Designing an antibody Fv against a HicB-like antitoxin

The starting design is an antibody Fv modelled with both chains against a bacterial HicB-like antitoxin domain-containing protein. All structures and effects described here come from computation, not from experiment.

Target: MKKGLNKLSYTVVFAAAEEGGYTATVPALPGCISEGDTFEQAKKNIAEAIGLYLEVTKPKDRASGLADFVIAPVSVSA

Starting design: VH: EVQLVESGGGLVQPGGSLRLSCAASGFTIDNRWIHWVRKAPGKGLEWVARINVSSGFTRYADSVKGRFTISADTSKNTAYLQMNSLRAEDTAVYYCSRGIPVNPFAFEYWGQGTLVTVSS VL: DIQMTQSPSSLSASVGDRVTITCRASQDIDYYLAWYQEKPGKAPKLLIYSAFILQSGVPSRFSGSRSGTDFTLTISSLQPEDFATYYCQQSQGYPLTFGQGTKVEIK

Modelled complex:
Amino acid sequence: MKKGLNKLSYTVVFAAAEEGGYTATVPALPGCISEGDTFEQAKKNIAEAIGLYLEVTKPKDRASGLADFVIAPVSVSA
Amino acid sequence: EVQLVESGGGLVQPGGSLRLSCAASGFTIDNRWIHWVRKAPGKGLEWVARINVSSGFTRYADSVKGRFTISADTSKNTAYLQMNSLRAEDTAVYYCSRGIPVNPFAFEYWGQGTLVTVSS
Amino acid sequence: DIQMTQSPSSLSASVGDRVTITCRASQDIDYYLAWYQEKPGKAPKLLIYSAFILQSGVPSRFSGSRSGTDFTLTISSLQPEDFATYYCQQSQGYPLTFGQGTKVEIK
Repeated sequence: MKKGLNKLSYTVVFAAAEEGGYTATVPALPGCISEGDTFEQAKKNIAEAIGLYLEVTKPKDRASGLADFVIAPVSVSA
Repeated sequence: EVQLVESGGGLVQPGGSLRLSCAASGFTIDNRWIHWVRKAPGKGLEWVARINVSSGFTRYADSVKGRFTISADTSKNTAYLQMNSLRAEDTAVYYCSRGIPVNPFAFEYWGQGTLVTVSS
Repeated sequence: DIQMTQSPSSLSASVGDRVTITCRASQDIDYYLAWYQEKPGKAPKLLIYSAFILQSGVPSRFSGSRSGTDFTLTISSLQPEDFATYYCQQSQGYPLTFGQGTKVEIK
């Protein structure tokens, strides 16, 4: 049986800037942030930042209430 | 050992120009964000500019936008700040800095600074 | 722009004292705050990032915390090398901004 498969998934918020590029933040990891000039670069950068963040913090330092949330389309009549 | 060394400061008249250099050693500036931060006499720290070296994308504080240009030369492992139309309020010690890997906006490495004096 | 207001502007303290410095953001900055120590003639030194994470090599007497838009740097037992000026810095948004600084002086 393989041990060492990390199946941790974190929701990342990518905020696009008008000038281009993205800031990436992680709601469950207070203060975890990165940036990239493209979405793919920002995605790579935040994945690295998450890994290092987990190495230097303890579970008690992380947001305990990764709140359940739902993202869904809502249709309206205009 | 990671080092950043600023150079190019000096005395310049209002309206003049100066180019600052930030020579990096112990790491390559590729894939890094390099920032300039300044401290005016008797005042606090003020962020000035940033470059993403790999893409060339830049950002500036409003106080310097249109007058200063940040750039990098990866072959020399050096970032630059071209300062044009200098004003008395630009008088400061200028630092270049680099963030930590887990938070590129938390500046772990700073140079020793280079003094720019804008005076008649 | 996000304004960072530090208090106090200066304080006098003795070796061994508990020192508390606060920084208030003009809007929500989540945990995107760093603390720096500056000594005369030296570049700033990163103490704390992400509001509460101690930078490698920084003594454990330093700590940071957040309550809403108020951030606190605490030195639990002041040492002779801790007399310096301290700055907070937000990174929620550009331009990155610093507080005006707090000078900690020997009493």

Residues are numbered sequentially along each chain, not by an antibody scheme. Binder residues are marked heavy or light, and the rest belong to the target.

The Fv sits across a target strand running from I33 to G36. There, E35 forms a salt bridge with heavy R50 and a hydrogen bond with light Y94, while heavy W33 and F105 lie against it. CDR-H2 reaches E19, D37 and Q41, CDR-H3 extends to the helical L52, and the light chain covers the loop at P30 and G31. This is the initial working design.

What does light Y31V do? The tyrosine, in CDR-L1, rests against P30.

Prediction: Computed binding goes down, and the tyrosine stays. The variant cannot be placed reliably on the target, so its contacts are unknown. Aromatic rings stack well on proline, and valine may be too short to cover it.

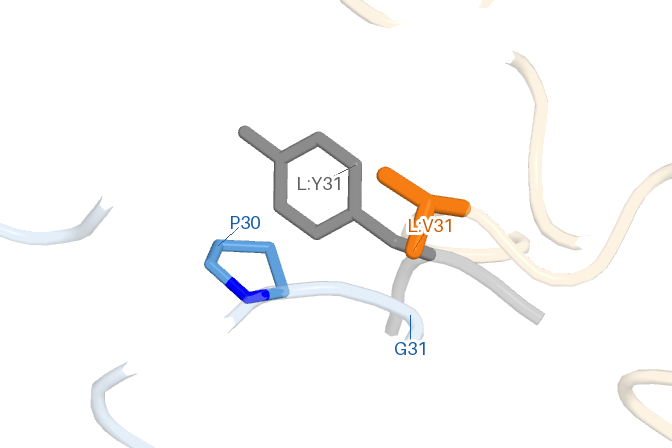
Light Y31V beside target P30 and G31, with the old side chain in gray, the new one in orange and target residues in blue. Each close-up shows one of several predicted models, with close polar atoms joined by dashes; only those that persist from model to model count as bonds in the text.

How does heavy N52Q fare? This CDR-H2 asparagine lies against D37, just past the strand.

Prediction: The variant scores above the start and becomes the working design. Glutamine only grazes E35, G36, D37, Q41 and N45. Elsewhere, heavy W33 gains a hydrogen bond to E35 and contact with N45, and heavy N103 meets I33. The benefit may therefore come from how the neighbours settle around the longer amide.

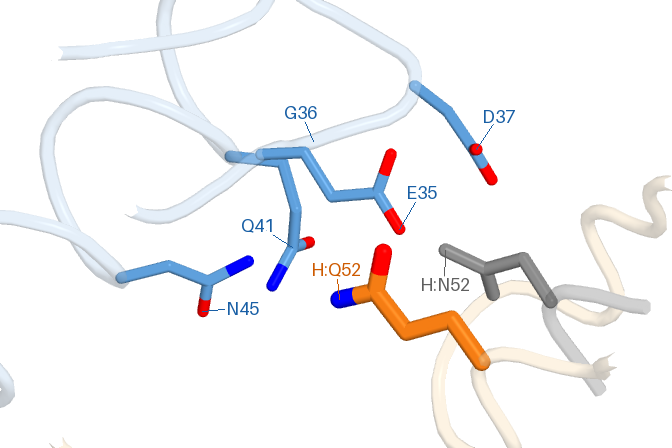
Heavy N52Q with target E35, G36, D37, Q41 and N45.

What follows from light Y32W? The CDR-L1 tyrosine touches T25, G31 and I33.

Prediction: The modelled interaction gets much weaker, and the edit is dropped. No dependable binding arrangement emerges. The larger indole plausibly does not fit the space among these three residues.

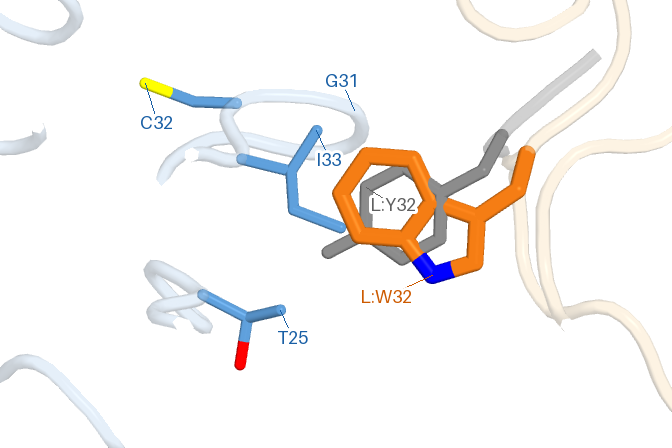
Light Y32W with target T25, G31, C32 and I33.

What happens with heavy R59Y? In the working design, this CDR-H2 arginine lies along E19 and hydrogen-bonds to the backbone of G20.

Prediction: The variant comes out far behind in the prediction, so arginine remains. The placement of the complex is uncertain, but a rigid, neutral ring is probably a poor substitute for a flexible, positive side chain beside an acidic loop.

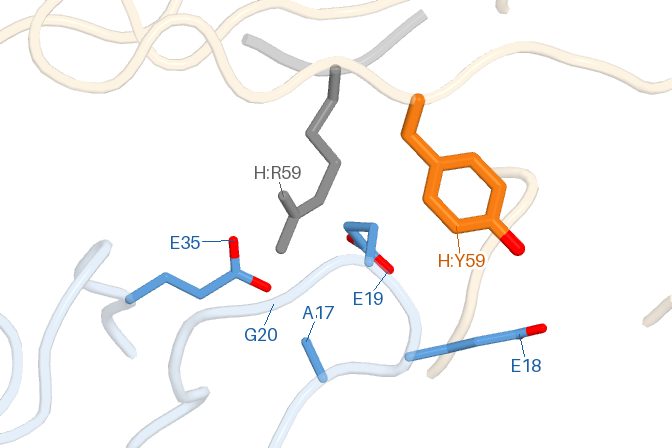
Heavy R59Y with target A17, E18, E19, G20 and E35.

What is the effect of heavy P101I? The proline, in CDR-H3, contacts L52 on a target helix.

Prediction: Computed binding goes up, and the edit joins heavy N52Q in the working design. Isoleucine keeps L52 and adds E48, one helical turn away. Its branched hydrocarbon side chain likely covers more of the helix face.

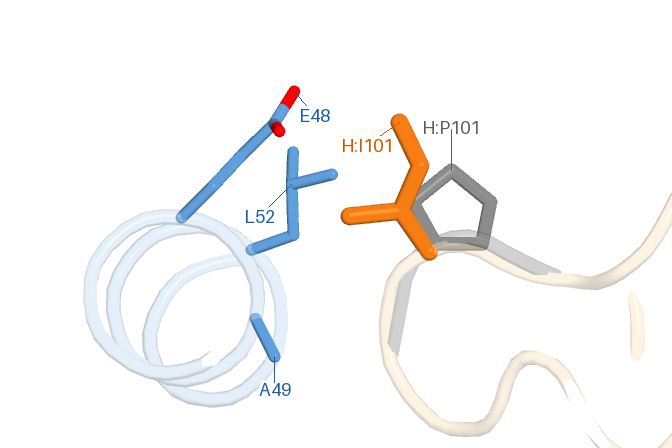
Heavy P101I with target E48, A49 and L52.

How does light Y94H compare? This CDR-L3 tyrosine touches E35 and hydrogen-bonds to it.

Prediction: It scores below the working design and is set aside. Histidine only brushes E35, and the hydrogen bond from heavy S55 to D37 also disappears. The shorter side chain probably cannot put a donor where the tyrosine hydroxyl sits.

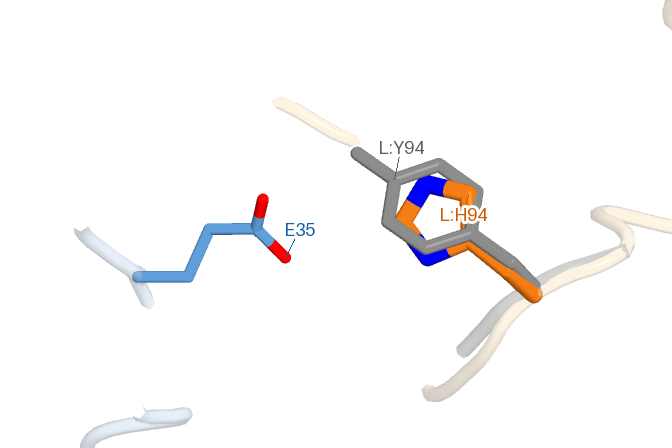
Light Y94H with target E35.

What does heavy F57W change? The CDR-H2 phenylalanine currently rests on G20 and D37.

Prediction: The modelled interaction gets stronger, and the edit is carried forward. Tryptophan spreads over G21, E35, G36 and D37. Glycines leave the backbone exposed to a broad, flat ring, and this packing apparently outweighs the loss of the hydrogen bonds from heavy S55 to D37 and heavy R59 to G20.

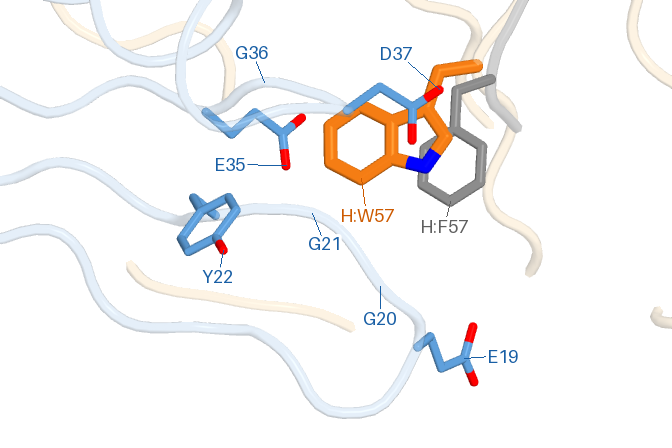
Heavy F57W with target E19 to Y22 and E35 to D37.

What comes of heavy R50Q? This CDR-H2 arginine makes the salt bridge with E35.

Prediction: Computed binding goes down sharply, and arginine is retained. Glutamine still hydrogen-bonds to E35, but the charge pairing is gone, as is the hydrogen bond from heavy W33 to E35. A neutral donor seems insufficient for a carboxylate so surrounded by binder residues.

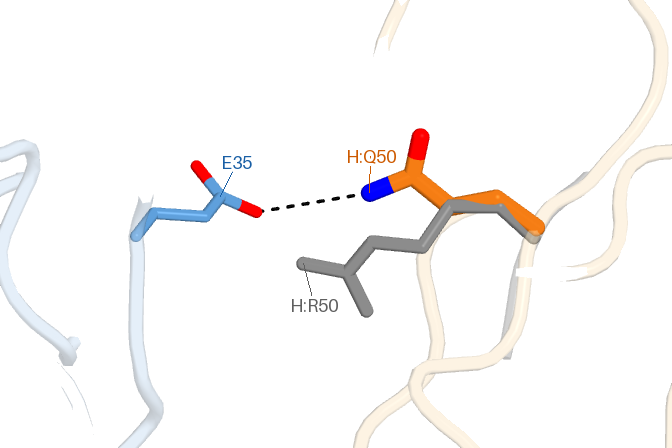
Heavy R50Q with target E35.

Where does light Y31W land? The tyrosine it replaces sits against P30.

Prediction: It scores about level with the working design, which keeps its tyrosine. Tryptophan makes the same P30 contact. Together with the valine result, this suggests that the proline wants an aromatic face and that a larger one adds nothing.

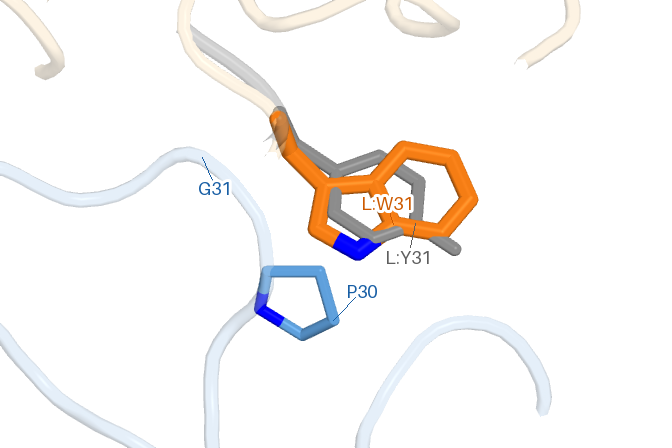
Light Y31W with target P30 and G31.

What does heavy W33F do? The CDR-H1 tryptophan hydrogen-bonds to E35 and lies against both E35 and N45.

Prediction: Computed binding hardly moves, and tryptophan stays. Phenylalanine touches E35 but gives up the hydrogen bond and N45. Meanwhile, heavy Q52 and S55 gain hydrogen bonds to D37 and heavy F105 meets S34, which may offset the losses.

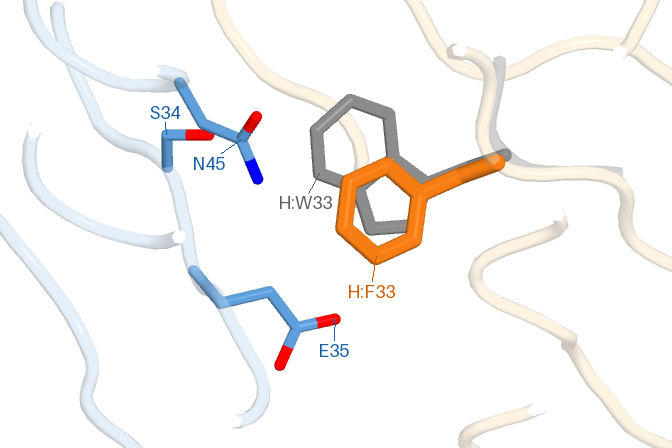
Heavy W33F with target S34, E35 and N45.

How does light Y94T fare? The tyrosine supplies packing and a hydrogen bond at E35.

Prediction: The edit is predicted to diminish binding and is not kept. Threonine has no consistent contact with the target. It carries a hydroxyl too, but like histidine it appears to lack the reach to bond with E35.

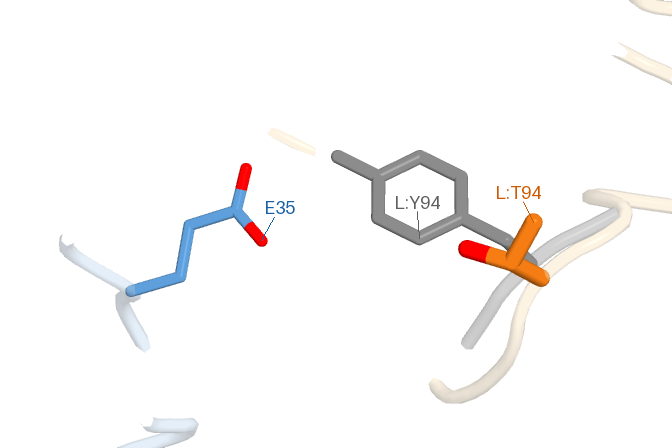
Light Y94T with target E35.

What happens with heavy N103L? This CDR-H3 asparagine sits against I33.

Prediction: The variant scores far below the working design and is discarded. It has no trustworthy modelled placement, and the contacts do not explain the loss, since leucine would seem to suit an isoleucine neighbour. Asparagine may help shape the loop.

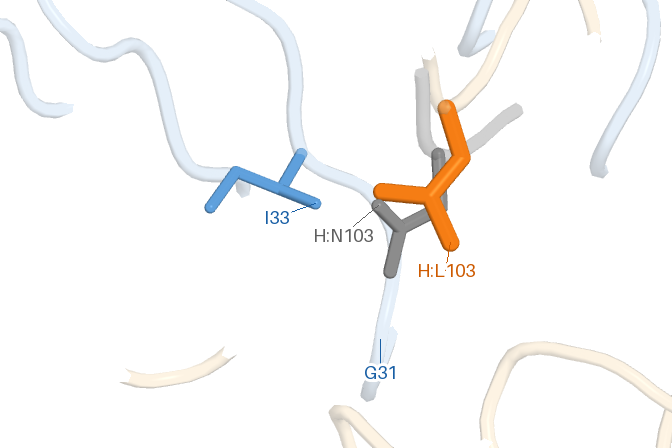
Heavy N103L with target G31 and I33.

What is the effect of light S50T? The CDR-L2 serine nestles against G31 and hydrogen-bonds to its backbone.

Prediction: The modelled interaction gets weaker, so serine stays. Threonine touches G31 without the hydrogen bond. Light Y32 also loses T25, light F52 loses P30 and light I53 loses Y53, suggesting that the added methyl nudges the light chain away.

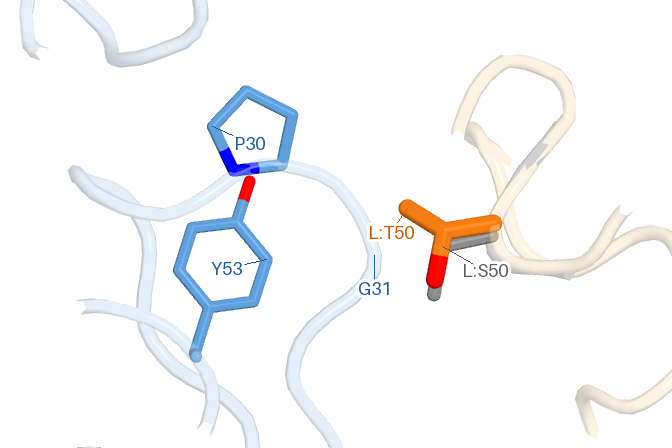
Light S50T with target P30, G31 and Y53.

How does light Y32F compare? The tyrosine lies among T25, G31 and I33.

Prediction: The two come out about even in the prediction, and the working design is unchanged. Phenylalanine keeps the same contacts. The hydroxyl looks dispensable, whereas the tryptophan result suggests that ring size matters.

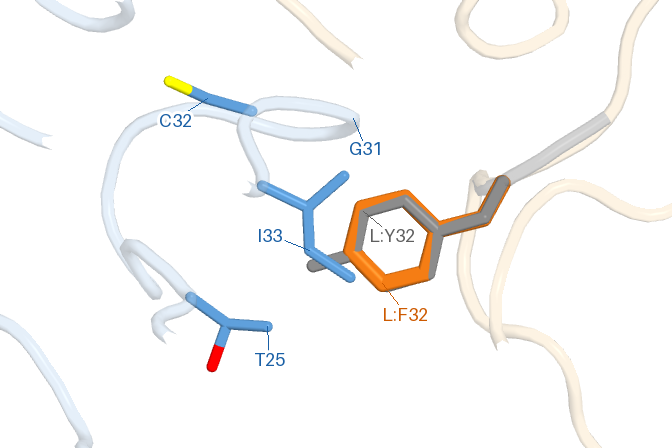
Light Y32F with target T25, G31, C32 and I33.

What follows from heavy S54D? In the working design, this CDR-H2 serine has no lasting contact with the target.

Prediction: Computed binding stays about the same, and the edit is not adopted. Aspartate forms a salt bridge with K44. At the rim of an interface, such a pair may only repay the cost of taking water away from both charges.

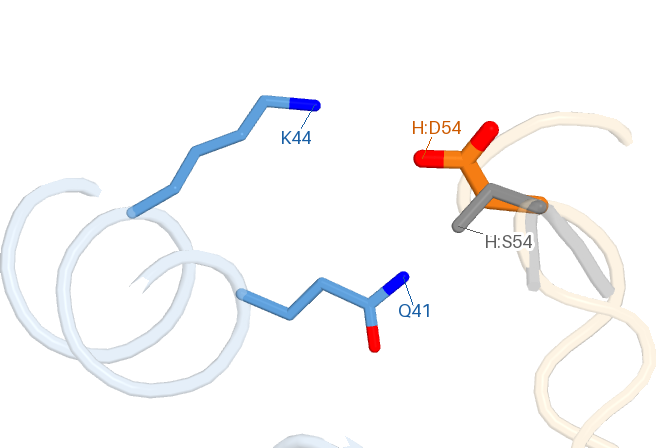
Heavy S54D with target Q41 and K44.

The best design overall is heavy N52Q + P101I + F57W, with the light chain unchanged. It comes out far ahead of the start in the prediction, and its interface is modelled with moderate confidence.

Final design: VH: EVQLVESGGGLVQPGGSLRLSCAASGFTIDNRWIHWVRKAPGKGLEWVARIQVSSGWTRYADSVKGRFTISADTSKNTAYLQMNSLRAEDTAVYYCSRGIIVNPFAFEYWGQGTLVTVSS VL: DIQMTQSPSSLSASVGDRVTITCRASQDIDYYLAWYQEKPGKAPKLLIYSAFILQSGVPSRFSGSRSGTDFTLTISSLQPEDFATYYCQQSQGYPLTFGQGTKVEIK

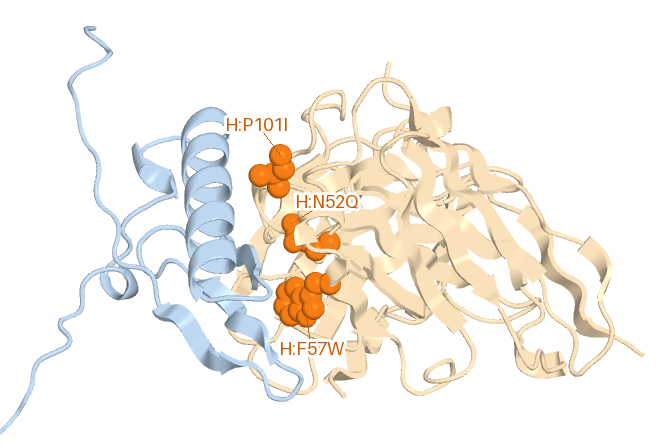
The final complex, with the target in pale blue, the binder in pale orange and the side chains of heavy N52Q + P101I + F57W as orange spheres.

The predictions favor a binder built around target E35, with a positive charge at heavy 50, a long hydrogen-bond donor such as tyrosine at light 94, and tryptophan or phenylalanine at heavy 33. Around this centre, they favor glutamine at heavy 52, a broad ring at heavy 57 over G21 and G36, arginine at heavy 59 beside E19, and isoleucine at heavy 101 against the helix. Near P30 to I33, they favor an aromatic at light 31, a single six-membered ring at light 32, serine at light 50 and asparagine at heavy 103.

They disfavor neutral replacements for the two arginines, short side chains at light 31 or 94, extra bulk at light 32 or 50, and leucine at heavy 103. An added salt bridge from heavy 54 brings no clear predicted gain.